Nanobody variants against a Burkholderiaceae sugar ABC transporter ATPase

The target, a sugar ABC transporter ATPase from Burkholderiaceae (possibly one domain of it): MKAFSLATAVIALSITLTGCGSAQQSGTSARASDAPMVFSSARSPRSIANCLSSRLTGVDRRMGAGYTELGLGRSANGYAWLVTLKPSAVGSNVTVEKVIDNDSVSEPELRFAIARCTT

The starting nanobody (VHH): DVQLVESGGGLVQPGGSLRLSCAASGFTFSNYDMGWFRQAPGKEREFIGAIISGTGPMFYAVSVKGRFTISRDNSKNTLYLQMNSLRPEDTAVYYCAALSADKKIGAGSSDYWGQGTLVTVSS

Structure prediction before any mutation:
Amino acid sequence: MKAFSLATAVIALSITLTGCGSAQQSGTSARASDAPMVFSSARSPRSIANCLSSRLTGVDRRMGAGYTELGLGRSANGYAWLVTLKPSAVGSNVTVEKVIDNDSVSEPELRFAIARCTT
Amino acid sequence: DVQLVESGGGLVQPGGSLRLSCAASGFTFSNYDMGWFRQAPGKEREFIGAIISGTGPMFYAVSVKGRFTISRDNSKNTLYLQMNSLRPEDTAVYYCAALSADKKIGAGSSDYWGQGTLVTVSS
Repeated sequence: MKAFSLATAVIALSITLTGCGSAQQSGTSARASDAPMVFSSARSPRSIANCLSSRLTGVDRRMGAGYTELGLGRSANGYAWLVTLKPSAVGSNVTVEKVIDNDSVSEPELRFAIARCTT
Repeated sequence: DVQLVESGGGLVQPGGSLRLSCAASGFTFSNYDMGWFRQAPGKEREFIGAIISGTGPMFYAVSVKGRFTISRDNSKNTLYLQMNSLRPEDTAVYYCAALSADKKIGAGSSDYWGQGTLVTVSS
């Protein structure tokens, strides 16, 4: 966390993603969080969710119609990160979104856990 | 003490190649997950991809997939980023990061960052 305080992640997360990121942002105001990271995994939503829950602390899971949502970095104002898992023909479509800029979860901790759990 | 030092940045023409290195010291290199990030002027840091302890590269940002390759050499405690077909939009300071891959990642693991190395792609 030296020169890269997590405080800046909210604005620059406007990563130019594939058509999934760009095309799937229709209806959004095109702010820093309007381009969540979207990618595919061959693992099922349940496998990914279980893996993330075992590797990260404080993961809250919510099941919706056709998706699984994981909240990370719980605070009085909600979660710092949301991970959405939707079933797909190849396994899962994974969406990663930073919601609140706080220090409850470091970016490498989240990013590297997702890499482990989606491969 | 854990230290990460990036090198290999510089000025390169579009279509060119560069290989970045991240030399690590102060820990058992093979026990760490490693990744590359970059930050262009006036923009937030972008996650490029990761290589997980005991496995190969796991993720690449779409903007670099097929052009960049992450690798590691555990005998030299070094993480690499091979960058091919460089474009002006690849201009950024490139950072490596490391996180202990102990079995309880959320159990107080510390992340470490290098100082960064500048890559400029310009004709």

The site centers on a target helix that carries E107, P108, E109, R111, F112, A115 and R116. Nearby on the target lie T119, the strand residues M37 and F39, and R55 from another helix. In the starting complex, binder D33, F37, F47, A50 and L99 surround target F112, and binder D33 also forms a salt bridge with target R116. Numbering is sequential along each chain and follows no antibody scheme.

All structures and outcomes here are computed, and none is measured. Each design is built on the current lead, which at first is the starting nanobody.

Design 1 makes the substitution M58Y in CDR2, where the methionine rests against target T119. The calculation disfavors it. The variant has no reliable pose, so the tyrosine's contacts are unknown. A rigid ring may suit this spot less well than a flexible thioether chain.

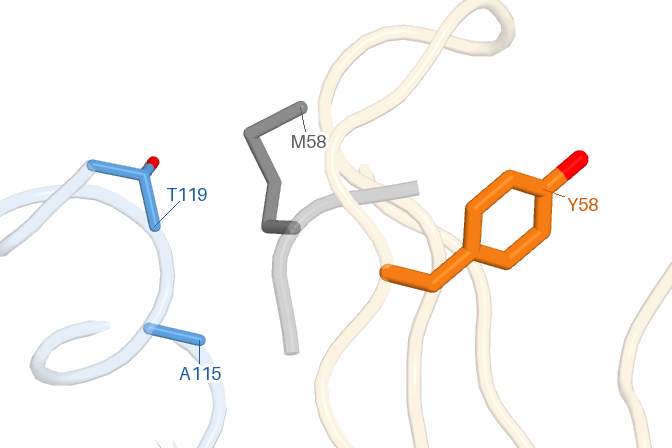
Binder M58Y near target A115 and T119, with the old side chain in gray, the new one in orange and target residues in blue. Here and below, any dashes link polar atoms that lie close in one sampled model; the text goes by what most predictions agree on, which may be fewer bonds.

Design 2 combines G35F/L99K. Binder G35 in CDR1 only grazes target F112, while L99 in CDR3 lies against target E109 and F112. The result is a large predicted loss, and the complex cannot be placed with confidence. Phenylalanine could crowd target F112, and lysine would put a charge where leucine offers that ring a nonpolar surface. This design cannot separate the two effects.

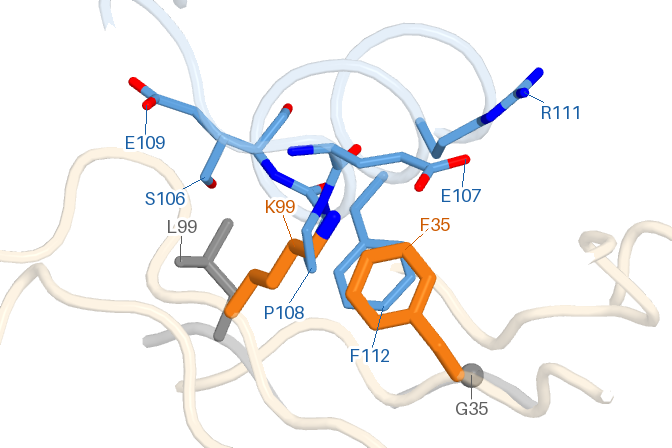
Binder G35F/L99K, laid onto the earlier pose, with target P108, E109, F112 and their neighbors.

Design 3 carries A101Q in CDR3, at an alanine that lightly touches target R55 and R116. Computed binding goes down. No dependable pose shows where the glutamine goes. Its amide could in principle accept a hydrogen bond from arginine, but the longer side chain may be hard to accommodate.

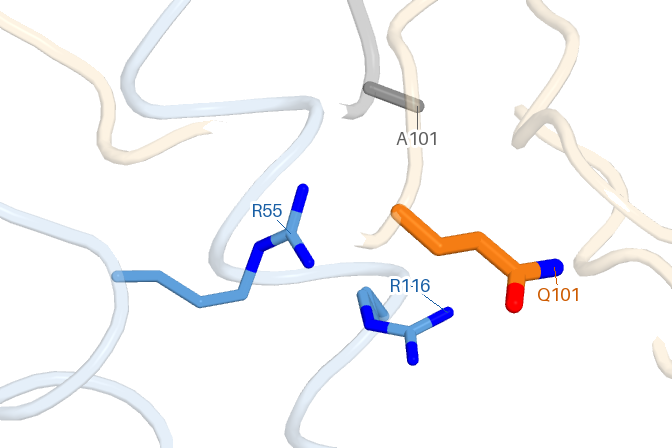
Binder A101Q beside target R55 and R116.

Design 4 is I52D/D102E. In CDR2, I52 sits against target A115 and R116, whereas D102 in CDR3 has no persistent contact with the target. The pair is predicted to impair binding, and neither new side chain can be located reliably. Loss of the isoleucine's nonpolar packing is a plausible cause, although a contribution from D102E cannot be excluded.

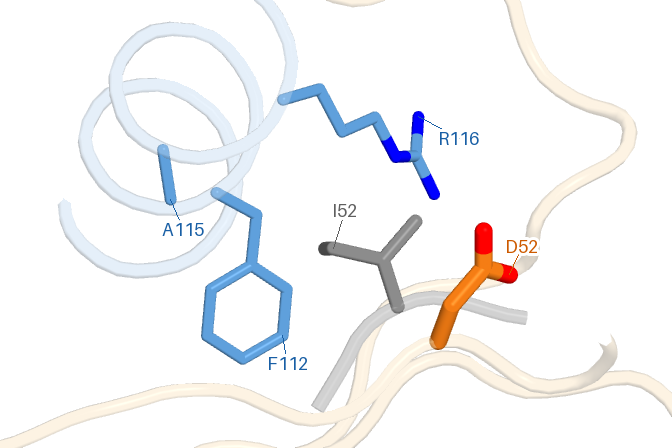
Binder I52D with target F112, A115 and R116.

Design 5 introduces G35Q alone, at the CDR1 glycine that just reaches target F112. It is expected to reduce affinity sharply, and it yields no trustworthy pose. Both glutamine and phenylalanine at this position accompany large predicted losses despite their different chemistry. This suggests that the absence of a side chain matters, perhaps because it leaves room for the target's ring.

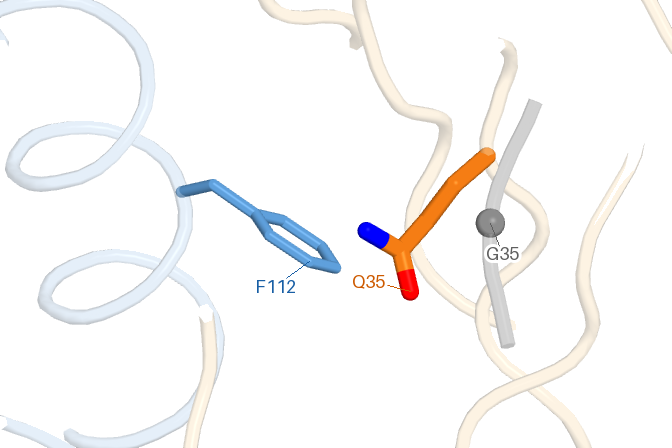
Binder G35Q next to target F112.

Design 6 places A101D at the alanine bordering target R55 and R116. This is a predicted loss, with the binding geometry left uncertain. An acid near two arginines looks complementary, but a carboxylate must shed water and reach a suitable geometry before a salt bridge pays. That may not be possible from this position.

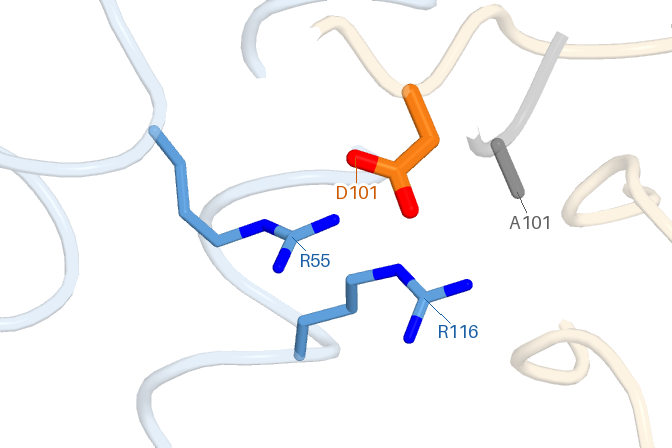
Binder A101D, overlaid on the earlier pose, with target R55 and R116.

Design 7 has A50F in CDR2, where the alanine's methyl group meets target F112. The calculation strongly disfavors the substitution and settles on no clear pose. Since a methyl group already reaches the target's ring, a whole phenyl group added to it probably takes up the space that ring needs.

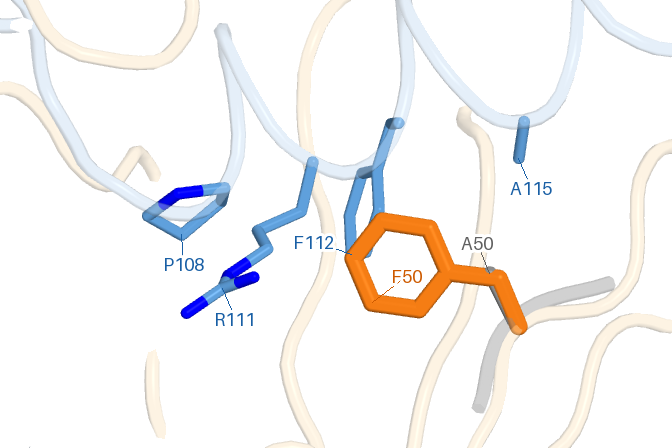
Binder A50F, laid onto the earlier pose, among target P108, R111, F112 and A115.

Design 8 makes A98D in CDR3, at another residue in marginal contact with target F112. Computed binding falls steeply. Without a reliable pose the cause can only be inferred: a charge in a sheltered spot near an aromatic ring may be costly to bury, or it may disturb the base of the loop.

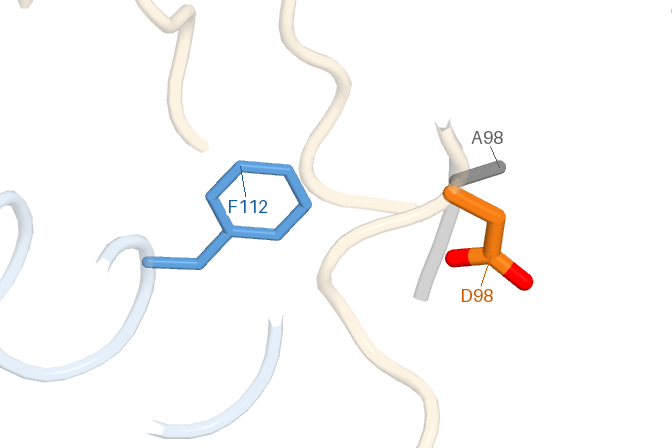
Binder A98D, superposed on the earlier pose, near target F112.

Design 9 carries I105V in CDR3, where the isoleucine lies against target R55 and E109. The outcome is a large predicted gain, and this design becomes the current lead. Valine keeps the packing against target E109 but not that against R55, and elsewhere binder F59 picks up target T119. Valine is β-branched like isoleucine and one carbon smaller, so it may preserve the loop's shape while letting it sit more comfortably. The contact changes alone do not explain the size of the gain.

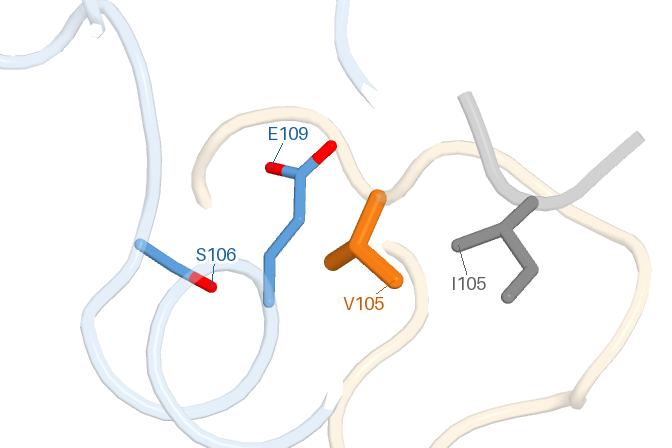
Binder I105V with target S106 and E109, the old binder laid onto the new pose.

Design 10 adds D111G to the I105V lead. This CDR3 aspartate rests on target P108. The substitution is predicted to impair binding. Glycine makes no lasting contact with the target, so the likely cost is the missing surface against the proline, possibly along with a more mobile loop.

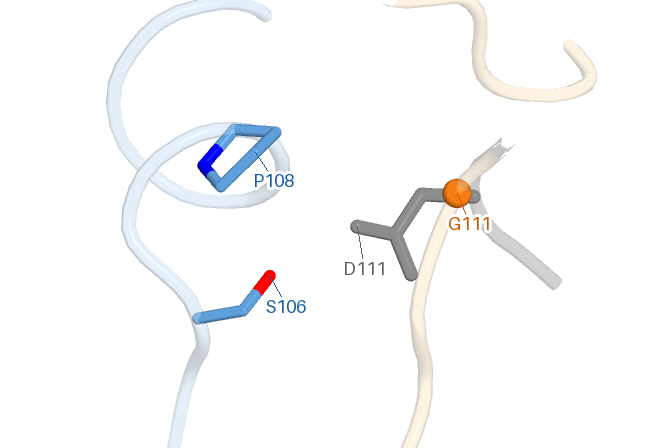
Binder D111G near target S106 and P108.

Design 11 pairs I52Y/P57V in CDR2. In the current lead, I52 contacts target A115 and R116, and P57 contacts target T119. The pair is heavily disfavored by the calculation. The tyrosine packs against and hydrogen bonds to target T119 in place of the isoleucine's partners, and the valine has no steady contact. Binder M58 gains target A115, but binder F59 loses target T119 and binder K104 loses target T57. The new hydrogen bond apparently cannot repay the lost packing, though neither substitution can be blamed alone.

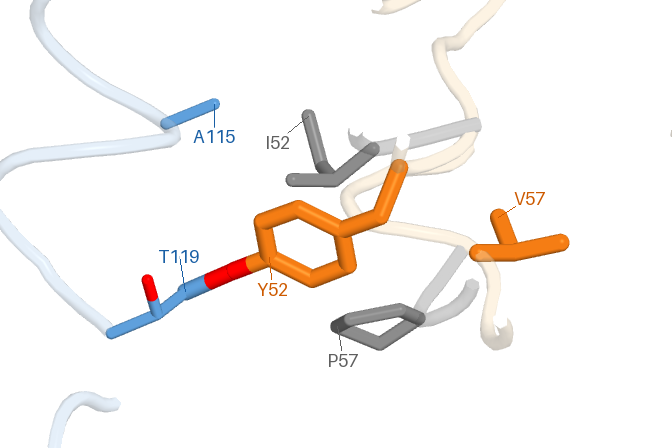
Binder I52Y/P57V with target A115 and T119, the old binder laid onto the new pose.

Design 12 introduces A101W. In the current lead, the backbone of this alanine hydrogen bonds to target R55. Computed binding goes down. Tryptophan lies against target R55, E109 and A113, but the backbone hydrogen bond is gone and binder K104 no longer touches target T57. The bulky ring probably gains its surface by moving the loop from a better position.

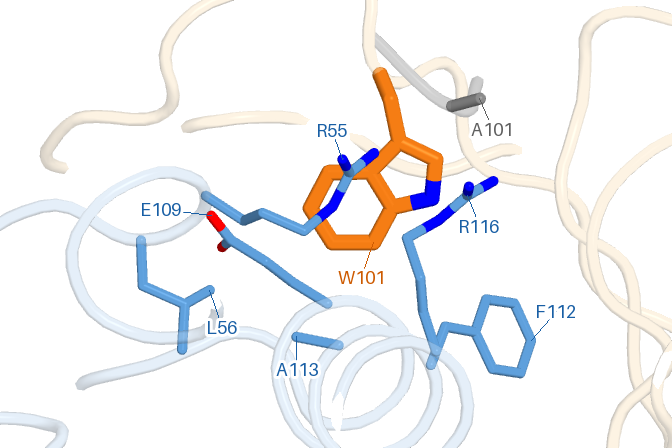
Binder A101W among target R55, E109, A113 and nearby residues.

Design 13 puts A101E at the same alanine, with its backbone bond to target R55. A large loss is predicted, and no dependable pose emerges. Glutamine, aspartate, tryptophan and glutamate all fare worse than alanine in their respective backgrounds. Small size therefore seems to count for more here than charge matching with the target's arginines.

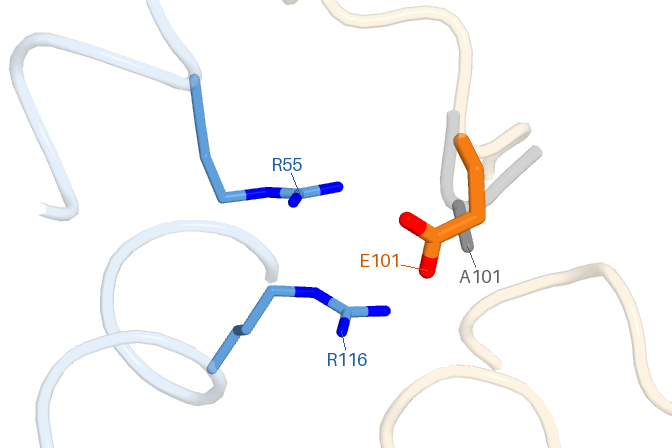
Binder A101E, laid onto the earlier pose, beside target R55 and R116.

Design 14 makes P57A alone, at the CDR2 proline that leans on target T119. It is expected to enhance affinity, and the current lead becomes P57A/I105V. Alanine only brushes target T119, while in CDR3 binder D111 gains a hydrogen bond to target S106. Releasing the proline's backbone constraint may let the nanobody settle differently, since the thinner local contact offers no explanation of its own.

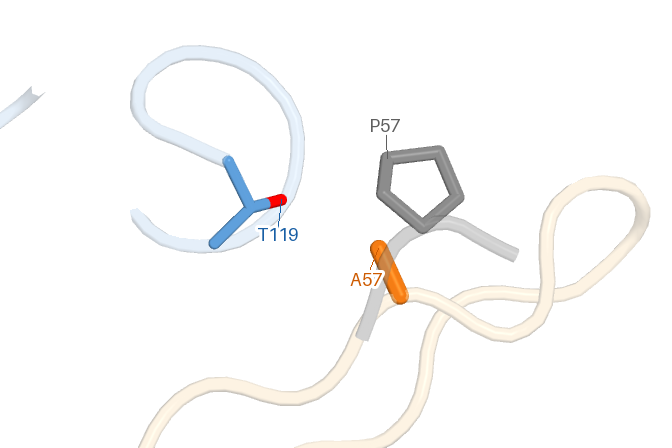
Binder P57A next to target T119.

Design 15 combines I52R/G106I. Binder I52 packs against target A115 and R116, and G106 in CDR3 skims target T57, S104 and E109. Computed binding drops sharply. The nanobody takes a different pose, in which the arginine forms a salt bridge with target E107, touches target P108 and sits close to the like charge of target R111. The new isoleucine meets target F39. These contacts probably reflect a poor fit in the original arrangement, which either substitution could cause.

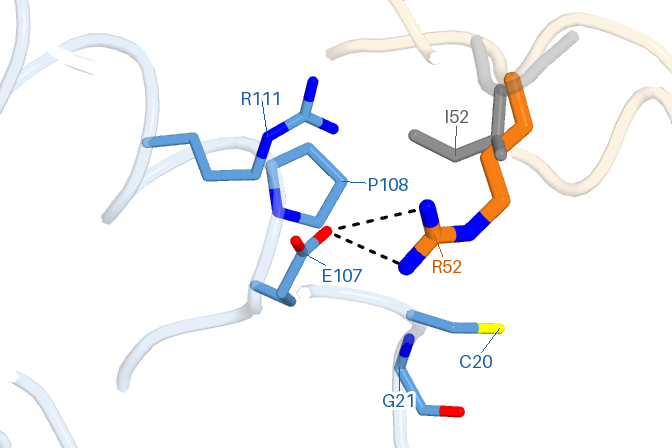
Binder I52R with target E107, P108 and R111, the old binder laid onto the new pose.

Design 16 carries F59W in CDR2, where the phenylalanine covers target M37, F39, A115 and T119. The substitution is predicted to impair binding greatly. Tryptophan keeps target M37, F39 and A115, adds R111 and I114, and gives up T119. Binder S53 gains a hydrogen bond to target R116, while binder F47 loses target F112. The larger ring may fit this patch only by displacing the surrounding interface.

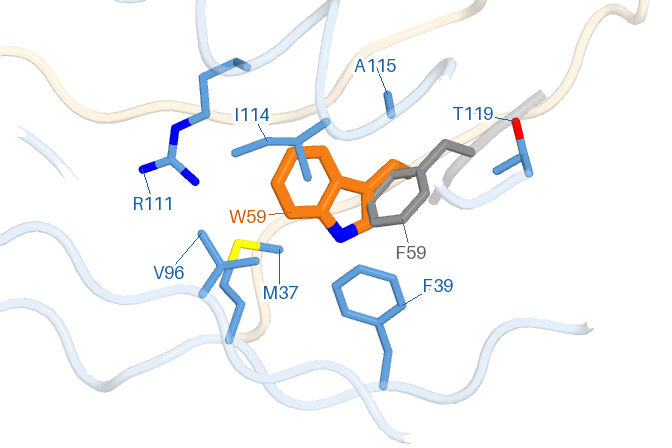
Binder F59W among target M37, F39, R111, I114, A115 and T119.

Design 17 is S100P/D111L, both in CDR3. Binder S100 has only a glancing contact with target R55, and D111 hydrogen bonds to target S106 and rests on target P108. The calculation favors the pair, and both substitutions join the current lead. The backbone of P100 hydrogen bonds to target R55, and L111 gives up the bond to target S106 but packs against target P108, E109 and F112.

The pose also shifts. Binder R45, A57 and A97 gain packing with target A32, T119 and F112 respectively, while binder F37 loses target E107 and R111 and binder F47 loses target F112. Proline may steady the loop, and leucine may supply more of the packing that glycine removes at position 111. Neither substitution is tested alone, so the credit stays with the pair.

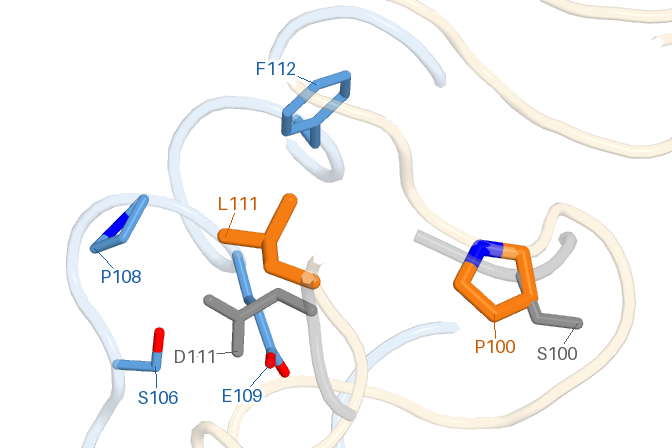
Binder S100P/D111L with target S106, P108, E109 and F112.

The best design of the series is design 17, which carries P57A/S100P/I105V/D111L. It shows a large predicted gain over the start, and its interface is modelled with confidence.

Its sequence: DVQLVESGGGLVQPGGSLRLSCAASGFTFSNYDMGWFRQAPGKEREFIGAIISGTGAMFYAVSVKGRFTISRDNSKNTLYLQMNSLRPEDTAVYYCAALPADKKVGAGSSLYWGQGTLVTVSS

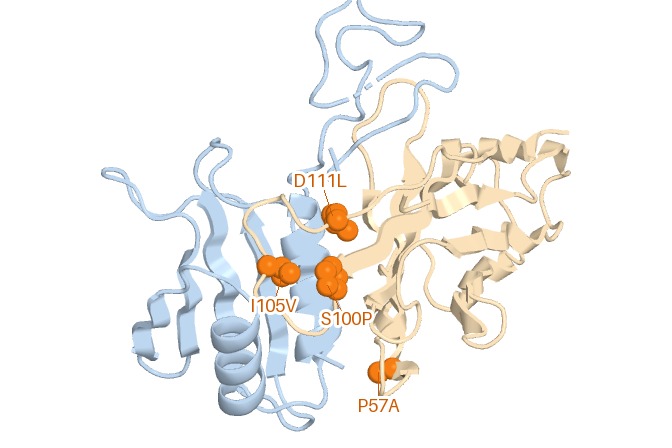
The whole final complex, with the target in pale blue, the binder in pale orange and the side chains that differ from the start as orange spheres.

The predictions favor a binder that gives target P108 and F112 a largely nonpolar surround with enough room. Binder F37, A50, A97, L99, L111 and W113 supply that surface, and positions 35, 50 and 98 do best with their glycine or alanine. Alongside, binder F47, I52 and F59 cover target M37, F39, A115 and their neighbors. Isoleucine at 52 and phenylalanine at 59 are preferred among the variants tried, although 52 is never changed alone, and alanine is favored over proline at 57.

The target's charged residues are met in good part by the binder's backbone. In the final model, the main chain of binder P100, A101, K103 and V105 hydrogen bonds to target R55, and that of binder G106 through S110 to target E109. Binder D33 forms salt bridges with target R55 and R116, and framework E44 and R45 pair with target R31 and E107. Within CDR3, the predictions favor alanine at 101, valine at 105, and proline at 100 together with leucine at 111. They disfavor bulk or charge at the small positions around target F112, a larger ring at binder 59, removal of the side chain at 111, and larger residues at 101, including acids that seem to match the nearby arginines.